The target is a DNA-binding CsgD family transcriptional regulator from Sphingomonas: MGMGDASPHPRDDNALTEREKTTLRLLLAGHDAKSIARELELSVHTVNERLRDARRKLGVASSREAARRLAAS

The starting antibody Fv, with VH and VL each numbered sequentially: VH: EVQLEESGGGLVTPGGSLRLSCAASGYTFRSYLMSWVRQTPEKRLEWVAFISKRTGEISYPDTVKGRFTISRDDAKNTLYLQMSSLQSEDTAMYYCTRTENYKMDYWGRGTTLTVSS VL: QAVVTQESALTTSPGETVTLTCRSSTGAVTDGNFANWVQEKPDHLFTGLIGATNKRVAGVPVRFSGSLIGGKAALTITGAQTEDEAIYFCALQYDDTWVFGGGTKLTVL

Modelled complex:
């Protein structure tokens, strides 16, 4: 968060959210969707939704590739 | 025995800021998700924030997003809630609670925030 | 935002079985909502009873059980005791947020 309560710029629908970044970092650390869900105490559905959105935003077919793209940036 | 003790509540004028603390003991604090929950004067419970173990996930409802910040200091076994831009609707008793495997099992005794002119 | 609805008040007697319910405005409650039940006693004493639908918190008496019934989360007290007189709140998880119900005042006469 840069300024105030929300981002000071228009929403970037293609940017990864912090939630998506957290999910991808756990995937790269060796978790799968089920263990990410337990780690964050969320449903597997919520985790899978985040992974799908991350793949779409980065234009990749696999969640592990999405995670590698995040780590390289 | 798990113990949670909130502190830092008080009287604040609208627009003000206040930081709540929750001292935890009797368990390995860093290994558990922690939450803040408040009870309004109308006796409604409202979830305010959670922070996962290792600060991996933080979440807020829209009502406090951008005004409240949850944080934790695992070395001090302490959970925090930094509140700013306080409004009368934020008047409540604030509780910290521990979550284990999706269960909000232990609750503190609460600390009172009153936002009034 | 989802609304979570509970009975405002229920009355039972010692030894009776009573069931409290927790309804979601978004549809049927499932295990993915991780229903929690929390007891409030005077003065401001909150105790977790059940989470993840049916998992008892350690130390909670076995007379308290959680389930899903007819698309609602349910707390059943089998053989109610006078000390069970309290306010019972449910909470449901939606994505990464939690919503509490309004609470049920249980009277044990």
């Amino acid at each position: 968060m840069g300024m105030g309560d929300a981002s000071p710029h228009p929403r970037d629908d293609n940017a990864l959210t912090e939630r998506e970044k957290t999910t991808l970092r756990l995937l790269l650390a060796g978790h799968d969707a089920k263990s990410i869900a337990r780690e964050l105490e969320l449903s597997v559905h919520t985790v899978n939704e985040r992974l799908r959105d991350a793949r779409r935003k980065l234009g990749v077919a696999s969640s592990r590739e999405a995670a590698r793209r995040l780590a390289a940036s | 025995e798990v113990q949670l003790e909130e502190s830092g509540g008080g009287l604040v004028t609208p627009g003000g800021s206040l930081r709540l603390s929750c001292a935890a003991s009797g368990y390995t604090f860093r290994s558990y998700l922690m939450s803040w929950v408040r009870q309004t004067p109308e006796k409604r419970l409202e979830w305010v924030a959670f922070i996962s173990k290792r600060t991996g996930e933080i979440s807020y409802p829209d009502t406090v997003k951008g005004r409240f910040t949850i944080s934790r200091d695992d070395a001090k076994n302490t959970l925090y809630l930094q509140m700013s831009s306080l409004q009368s609707e934020d008047t409540a008793m604030y509780y910290c609670t521990r979550t284990e495997n999706y269960k909000m099992d232990y609750w503190g005794r609460g600390t009172t925030l009153t936002v009034s002119s | 935002q989802a609304v979570v609805t509970q009975e405002s008040a229920l009355t039972t007697s010692p030894g009776e079985t009573v069931t409290l319910t927790c309804r979601s405005s978004t549809g049927a409650v499932t295990d993915g909502n991780f229903a929690n039940w929390v007891q409030e006693k005077p003065d401001h004493l909150f105790t977790g009873l059940i989470g993840a639908t049916n998992k008892r918190v350690a130390g909670v008496p076995v007379r308290f059980s959680g389930s899903l019934i007819g698309g609602k989360a349910a707390l059943t007290i089998t053989g109610a005791q006078t000390e069970d007189e309290a306010i019972y709140f449910c909470a449901l998880q939606y994505d990464d947020t939690w919503v509490f119900g309004g609470g049920t005042k249980l009277t044990v006469l």

Every structure and binding effect here is computed, not measured.

VH S52, in CDR-H2, only grazes target L40. Which way does predicted binding move with VH S52D?

Downward. The aspartate rests against L40, and VH K53 gains a hydrogen bond to the backbone of target E39. However, the new carboxylate lies near that of E39, and repulsion probably outweighs these gains. The starting design remains the running best.

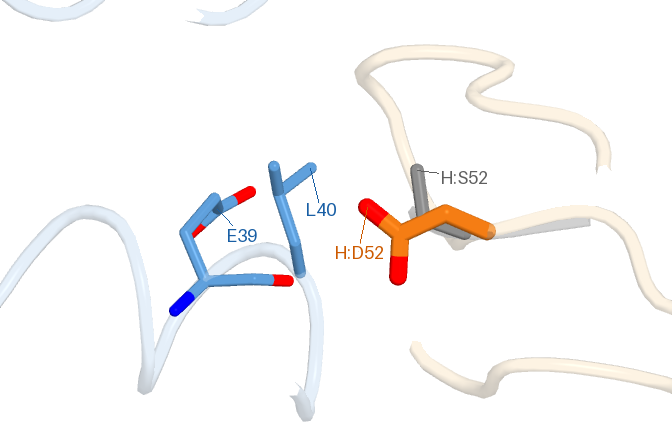
VH S52D beside target E39 and L40, with the old side chain gray, the new one orange and target residues blue. Here and below, any dashes link polar atoms that lie close in one sampled model; a bond that most other predictions lack is treated as absent in the text.

VH Y102, in CDR-H3, hydrogen-bonds to the backbone of target A37 and L42, lies against target E41 and L42, and bonds to E41 through its own backbone. Would VH Y102K strengthen predicted binding?

No, it would weaken it greatly. The candidate has no reliable placement on the target. Lysine's charge complements E41, but a flexible chain is probably a poor substitute for a ring holding a hydroxyl in position.

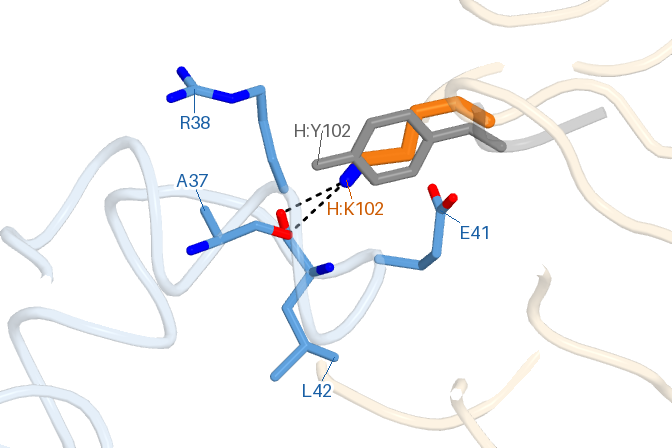
VH Y102K with target A37, R38, E41 and L42.

VH Y102R replaces the same tyrosine, which touches target A37, E41 and L42. Can I order it and expect to keep binding?

No, predicted binding drops sharply, and the bound arrangement is uncertain. Arginine offers a flat group and hydrogen-bond donors, but presumably with unsuitable reach or charge.

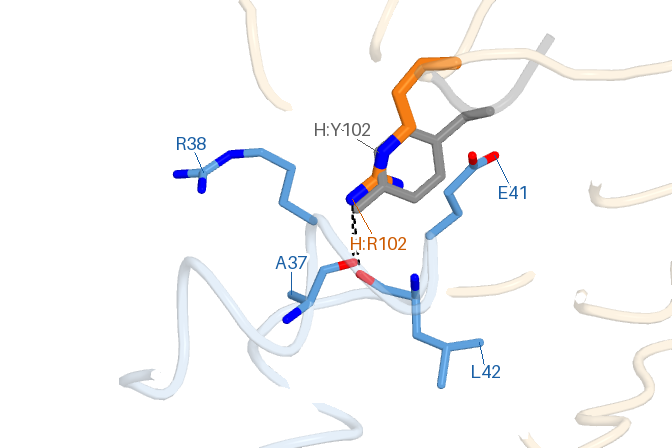
VH Y102R with target A37, R38, E41 and L42.

VH Y102F keeps the ring that lies against target E41 and L42, without the hydroxyl that bonds to the target backbone. Is this swap favorable or unfavorable?

Strongly unfavorable, by prediction, and no convincing complex emerges. Since only the hydroxyl is removed, its hydrogen bonds appear central to what tyrosine does here.

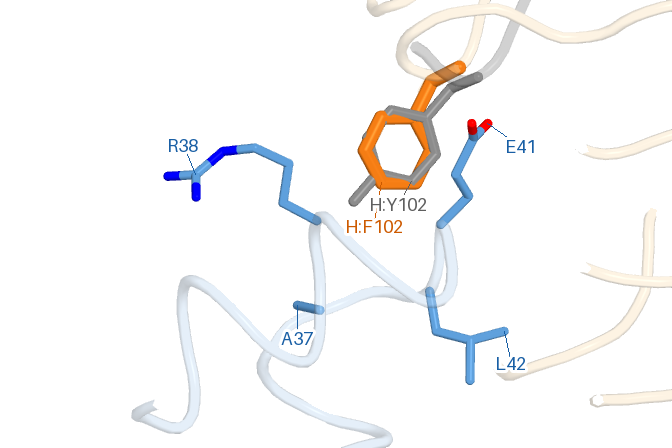
VH Y102F with target A37, R38, E41 and L42.

VH S52T adds a methyl group to the serine that grazes target L40. Would I regret ordering it?

No, predicted binding improves, and this candidate becomes the running best. Threonine settles against L40, and VH K53 hydrogen-bonds to the backbone of target E39. Aspartate produces these contacts too, so threonine's likely advantage is making them without bringing a negative charge near E39.

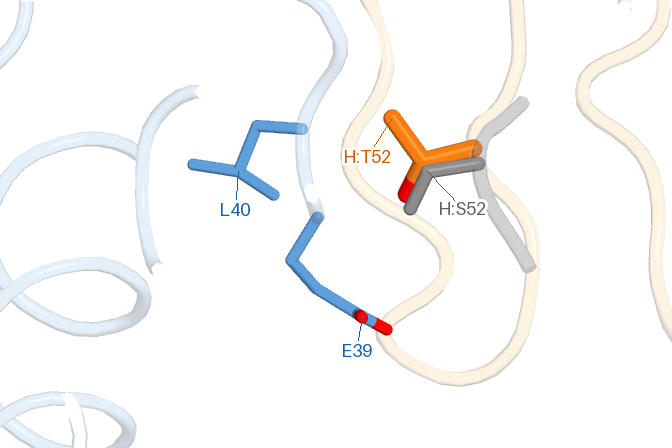
VH S52T with target E39 and L40.

VH F50, in CDR-H2, makes only glancing contact with target L42. Is VH F50L harmful or helpful?

Helpful, by prediction, so it joins VH S52T in the running best. The leucine has no consistent target contact. VH K53 trades its hydrogen bond to target E39 for packing against that residue, and VL Q93 loses its packing with L42. These shifts do not explain the gain.

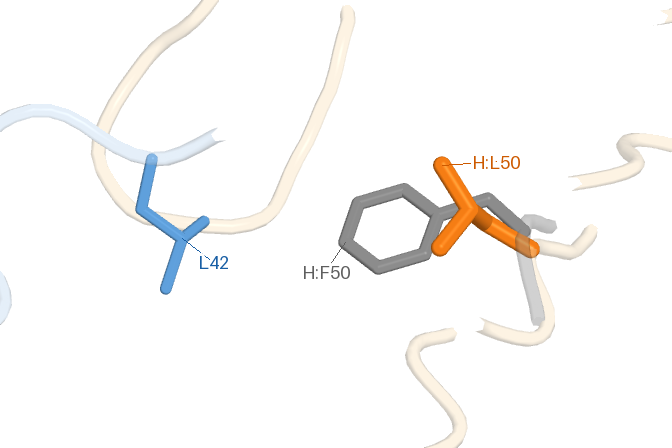
VH F50L with target L42.

VH Y102Q puts an amide in place of the phenol that meets target A37, E41 and L42. In which direction, if any, does predicted binding change?

Downward. Glutamine hydrogen-bonds to E41 and stays against it, but the links to A37 and L42 disappear. New packing of VH T55 with target L40 and VL D95 with target T46 apparently cannot make up for them.

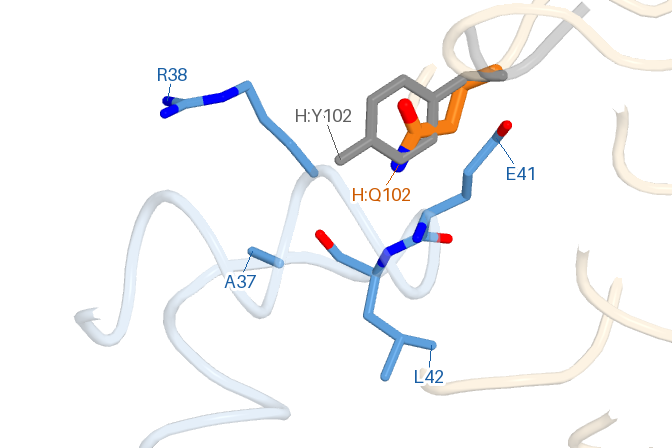
VH Y102Q with target A37, R38, E41 and L42.

VH T52 rests on target L40, VH T99 in CDR-H3 skims target E41, and VL D96 in CDR-L3 forms salt bridges with target R19 and R50 while lying against R19. Would VH T52G, VH T99G and VL D96F together strengthen binding?

No, modelled binding is far weaker, with no dependable structure for the complex. Removing the arginines' acidic partner is a plausible cause, as is loosening the loops with glycine, but the swaps cannot be judged separately.

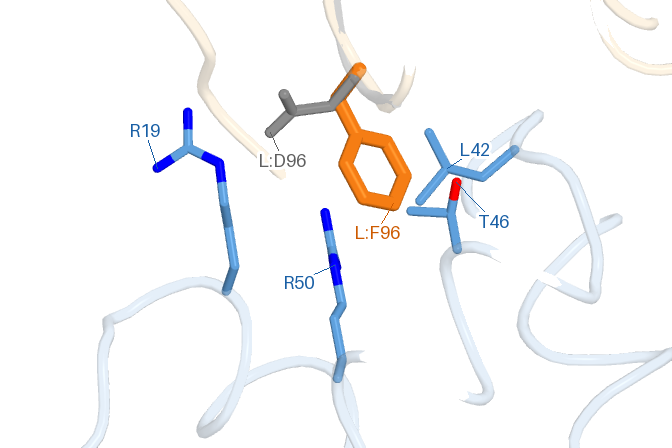
VL D96F, overlaid on the earlier design's pose, with target R19, L42, T46 and R50.

VH T55, in CDR-H2, sits against T22 and L26 on a target helix. Can I order VH T55D and expect to keep binding?

No, computed binding falls steeply. Aspartate makes no lasting target contact, and VH E57 shifts its packing from target R19 to target L40. A carboxylate is costly to strip of water, so it probably suits this uncharged patch poorly.

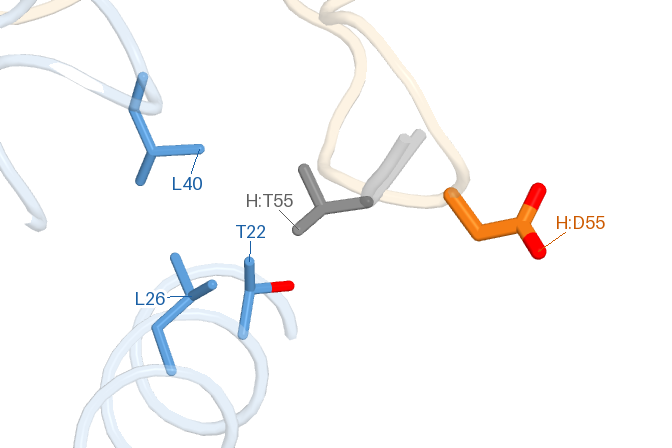
VH T55D with target T22, L26 and L40.

VH Y102S keeps a hydroxyl, on a much shorter side chain than the tyrosine spanning target A37, E41 and L42. Is it favorable or unfavorable?

Very unfavorable for predicted binding. Serine retains only the bond from its own backbone to E41. VH N101 loses its backbone bond to E41 and VH K53 comes away from target E39, although VH T55 gains packing with target L40 and VL D95 with target T46. The hydroxyl seems to need the ring to carry it into place.

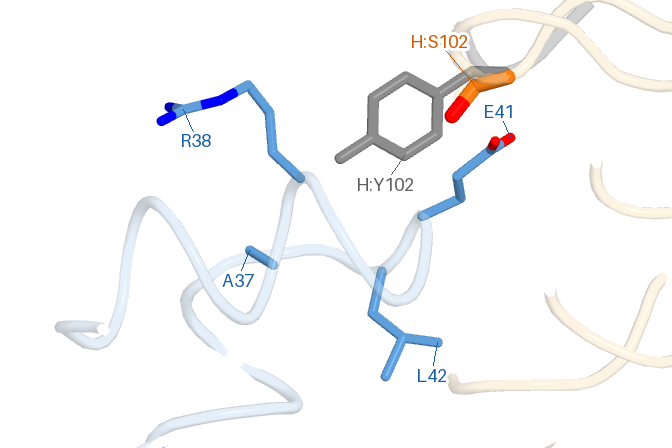
VH Y102S with target A37, R38, E41 and L42.

VH Y102D puts a short acid where tyrosine contacts target A37, E41 and L42. Is it a swap I would regret?

Probably, since predicted binding is much worse and no trustworthy pose is found. Aspartate cannot donate the hydroxyl's hydrogen bonds, and it may also repel E41.

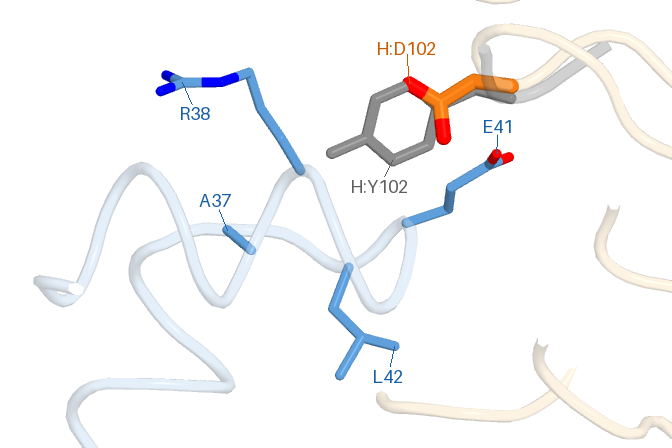
VH Y102D, overlaid on the earlier design's pose, with target A37, R38, E41 and L42.

VH T55 lies against target T22 and L26, the backbone of VH I58 in CDR-H2 hydrogen-bonds to target R19, and VL G32 in CDR-L1 brushes target S43. Is combining VH T55V, VH I58K and VL G32N harmful or helpful?

Helpful, according to the prediction, and all three enter the running best. Valine keeps the contact with T22 but not L26, lysine has no stable target contact, and asparagine fits against S43. The fuller S43 contact or a less polar neighbor for T22 may contribute, but no swap is tested alone.

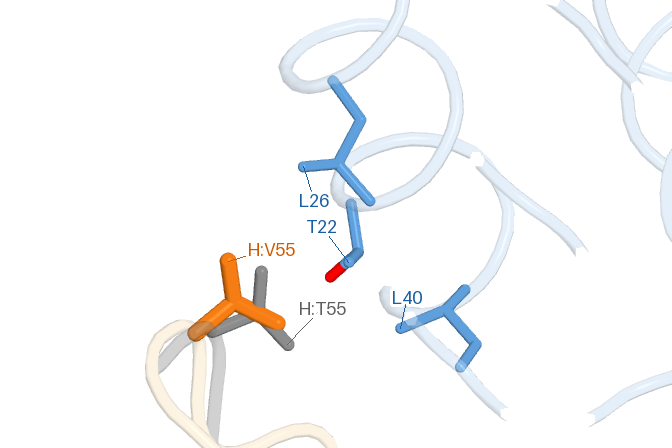
VH T55V with target T22, L26 and L40.

VH Y102T places a small, branched side chain where tyrosine engages target A37, E41 and L42. Which way does computed binding go?

Downward. Threonine keeps the backbone bond and packing with E41 but loses A37 and L42. VL D95 also loses its hydrogen bond to target T46, and VH K65 approaches the similarly charged target R19. Retained packing with E41 may be why threonine and glutamine cost less than serine, though they are tested in differing designs and the contacts do not explain why phenylalanine fares worse.

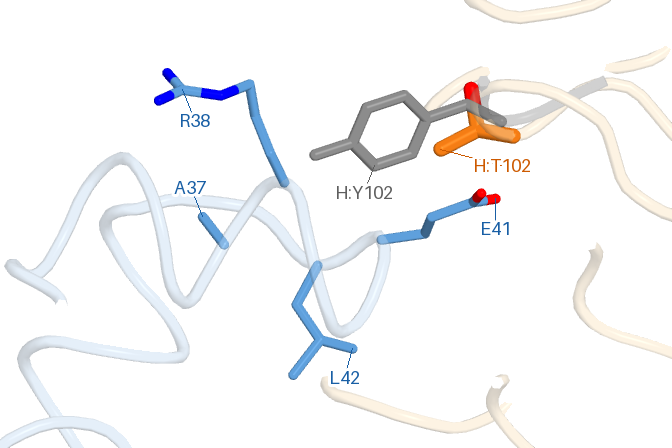
VH Y102T with target A37, R38, E41 and L42.

VH L33, in CDR-H1, leans on target E41. If the binder carried VH L33D, would predicted binding get stronger?

No, it would become far weaker, and the candidate cannot be placed with confidence. The swap probably both removes a nonpolar support for E41 and sets a repelling charge beside it.

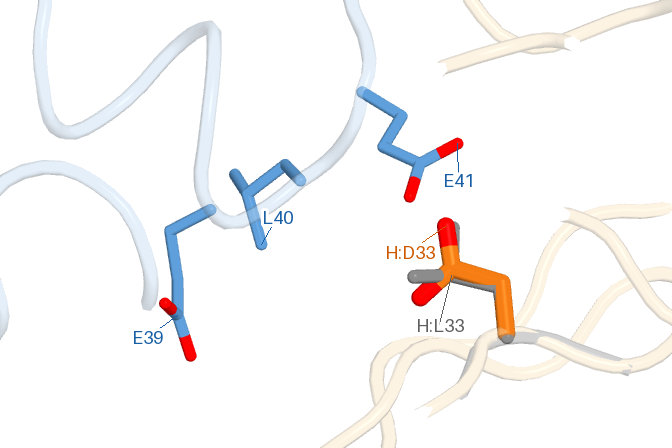
VH L33D, overlaid on the earlier design's pose, with target E39, L40 and E41.

VL D95, in CDR-L3, hydrogen-bonds to target T46 and lies near the acidic target E49. Can I order VL D95S and expect to keep binding?

Yes, predicted binding holds about steady, though the swap is not carried forward. Serine only skims target L42 and T46. Losing the hydrogen bond and relieving the repulsion may roughly cancel.

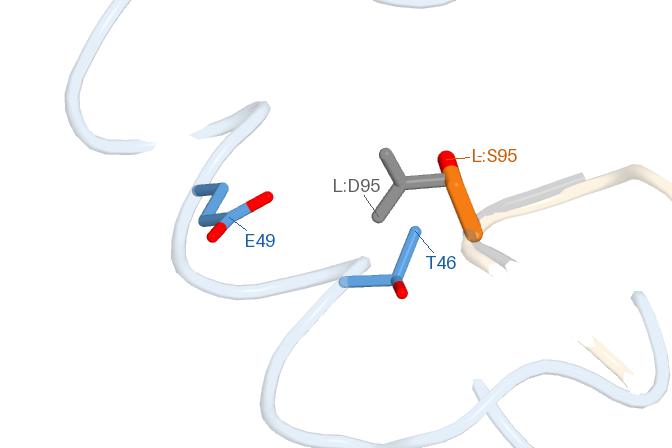
VL D95S with target T46 and E49.

The overall best carries VH F50L, S52T, T55V and I58K, plus VL G32N. It is predicted to bind far better than the start, through a confidently modelled interface.

Its sequence: VH: EVQLEESGGGLVTPGGSLRLSCAASGYTFRSYLMSWVRQTPEKRLEWVALITKRVGEKSYPDTVKGRFTISRDDAKNTLYLQMSSLQSEDTAMYYCTRTENYKMDYWGRGTTLTVSS VL: QAVVTQESALTTSPGETVTLTCRSSTGAVTDNNFANWVQEKPDHLFTGLIGATNKRVAGVPVRFSGSLIGGKAALTITGAQTEDEAIYFCALQYDDTWVFGGGTKLTVL

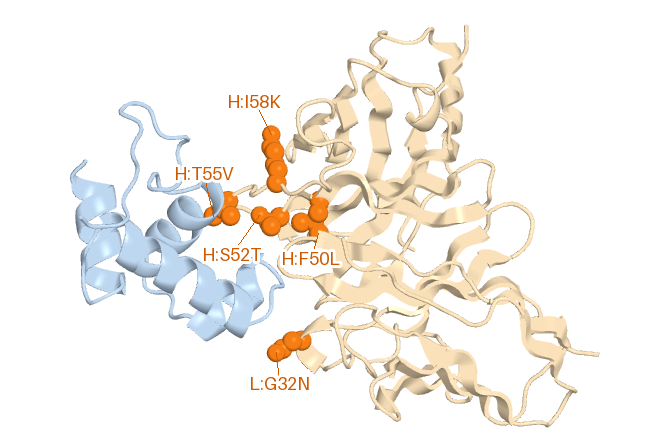
The final complex, with the target pale blue, the binder pale orange and side chains that differ from the start as orange spheres.

The predictions favor a binder built around the target's E41–S43 loop and the helix end before it. VH 102 needs tyrosine, apparently for both ring and hydroxyl, as every replacement tried lowers predicted binding. Around it, VH L33 supports target E41, VH N101 and VL Q93 hydrogen-bond to that residue, VL F34 covers target L42 and S43, and VL N32 meets S43.

In CDR-H2, the predictions favor small, uncharged side chains at VH 52 and 55, with threonine against target L40 and threonine or valine against target T22. They also prefer leucine to phenylalanine at VH 50, for unclear reasons. The best design keeps complementary charges, pairing VH R54 with target E39, VH E57 with target R50, and VL D96 with target R19 and R50, while VL 95 tolerates serine. The predictions argue against aspartate at VH 33, 52, 55 or 102, and against combining glycines at VH 52 and 99 with phenylalanine at VL 96.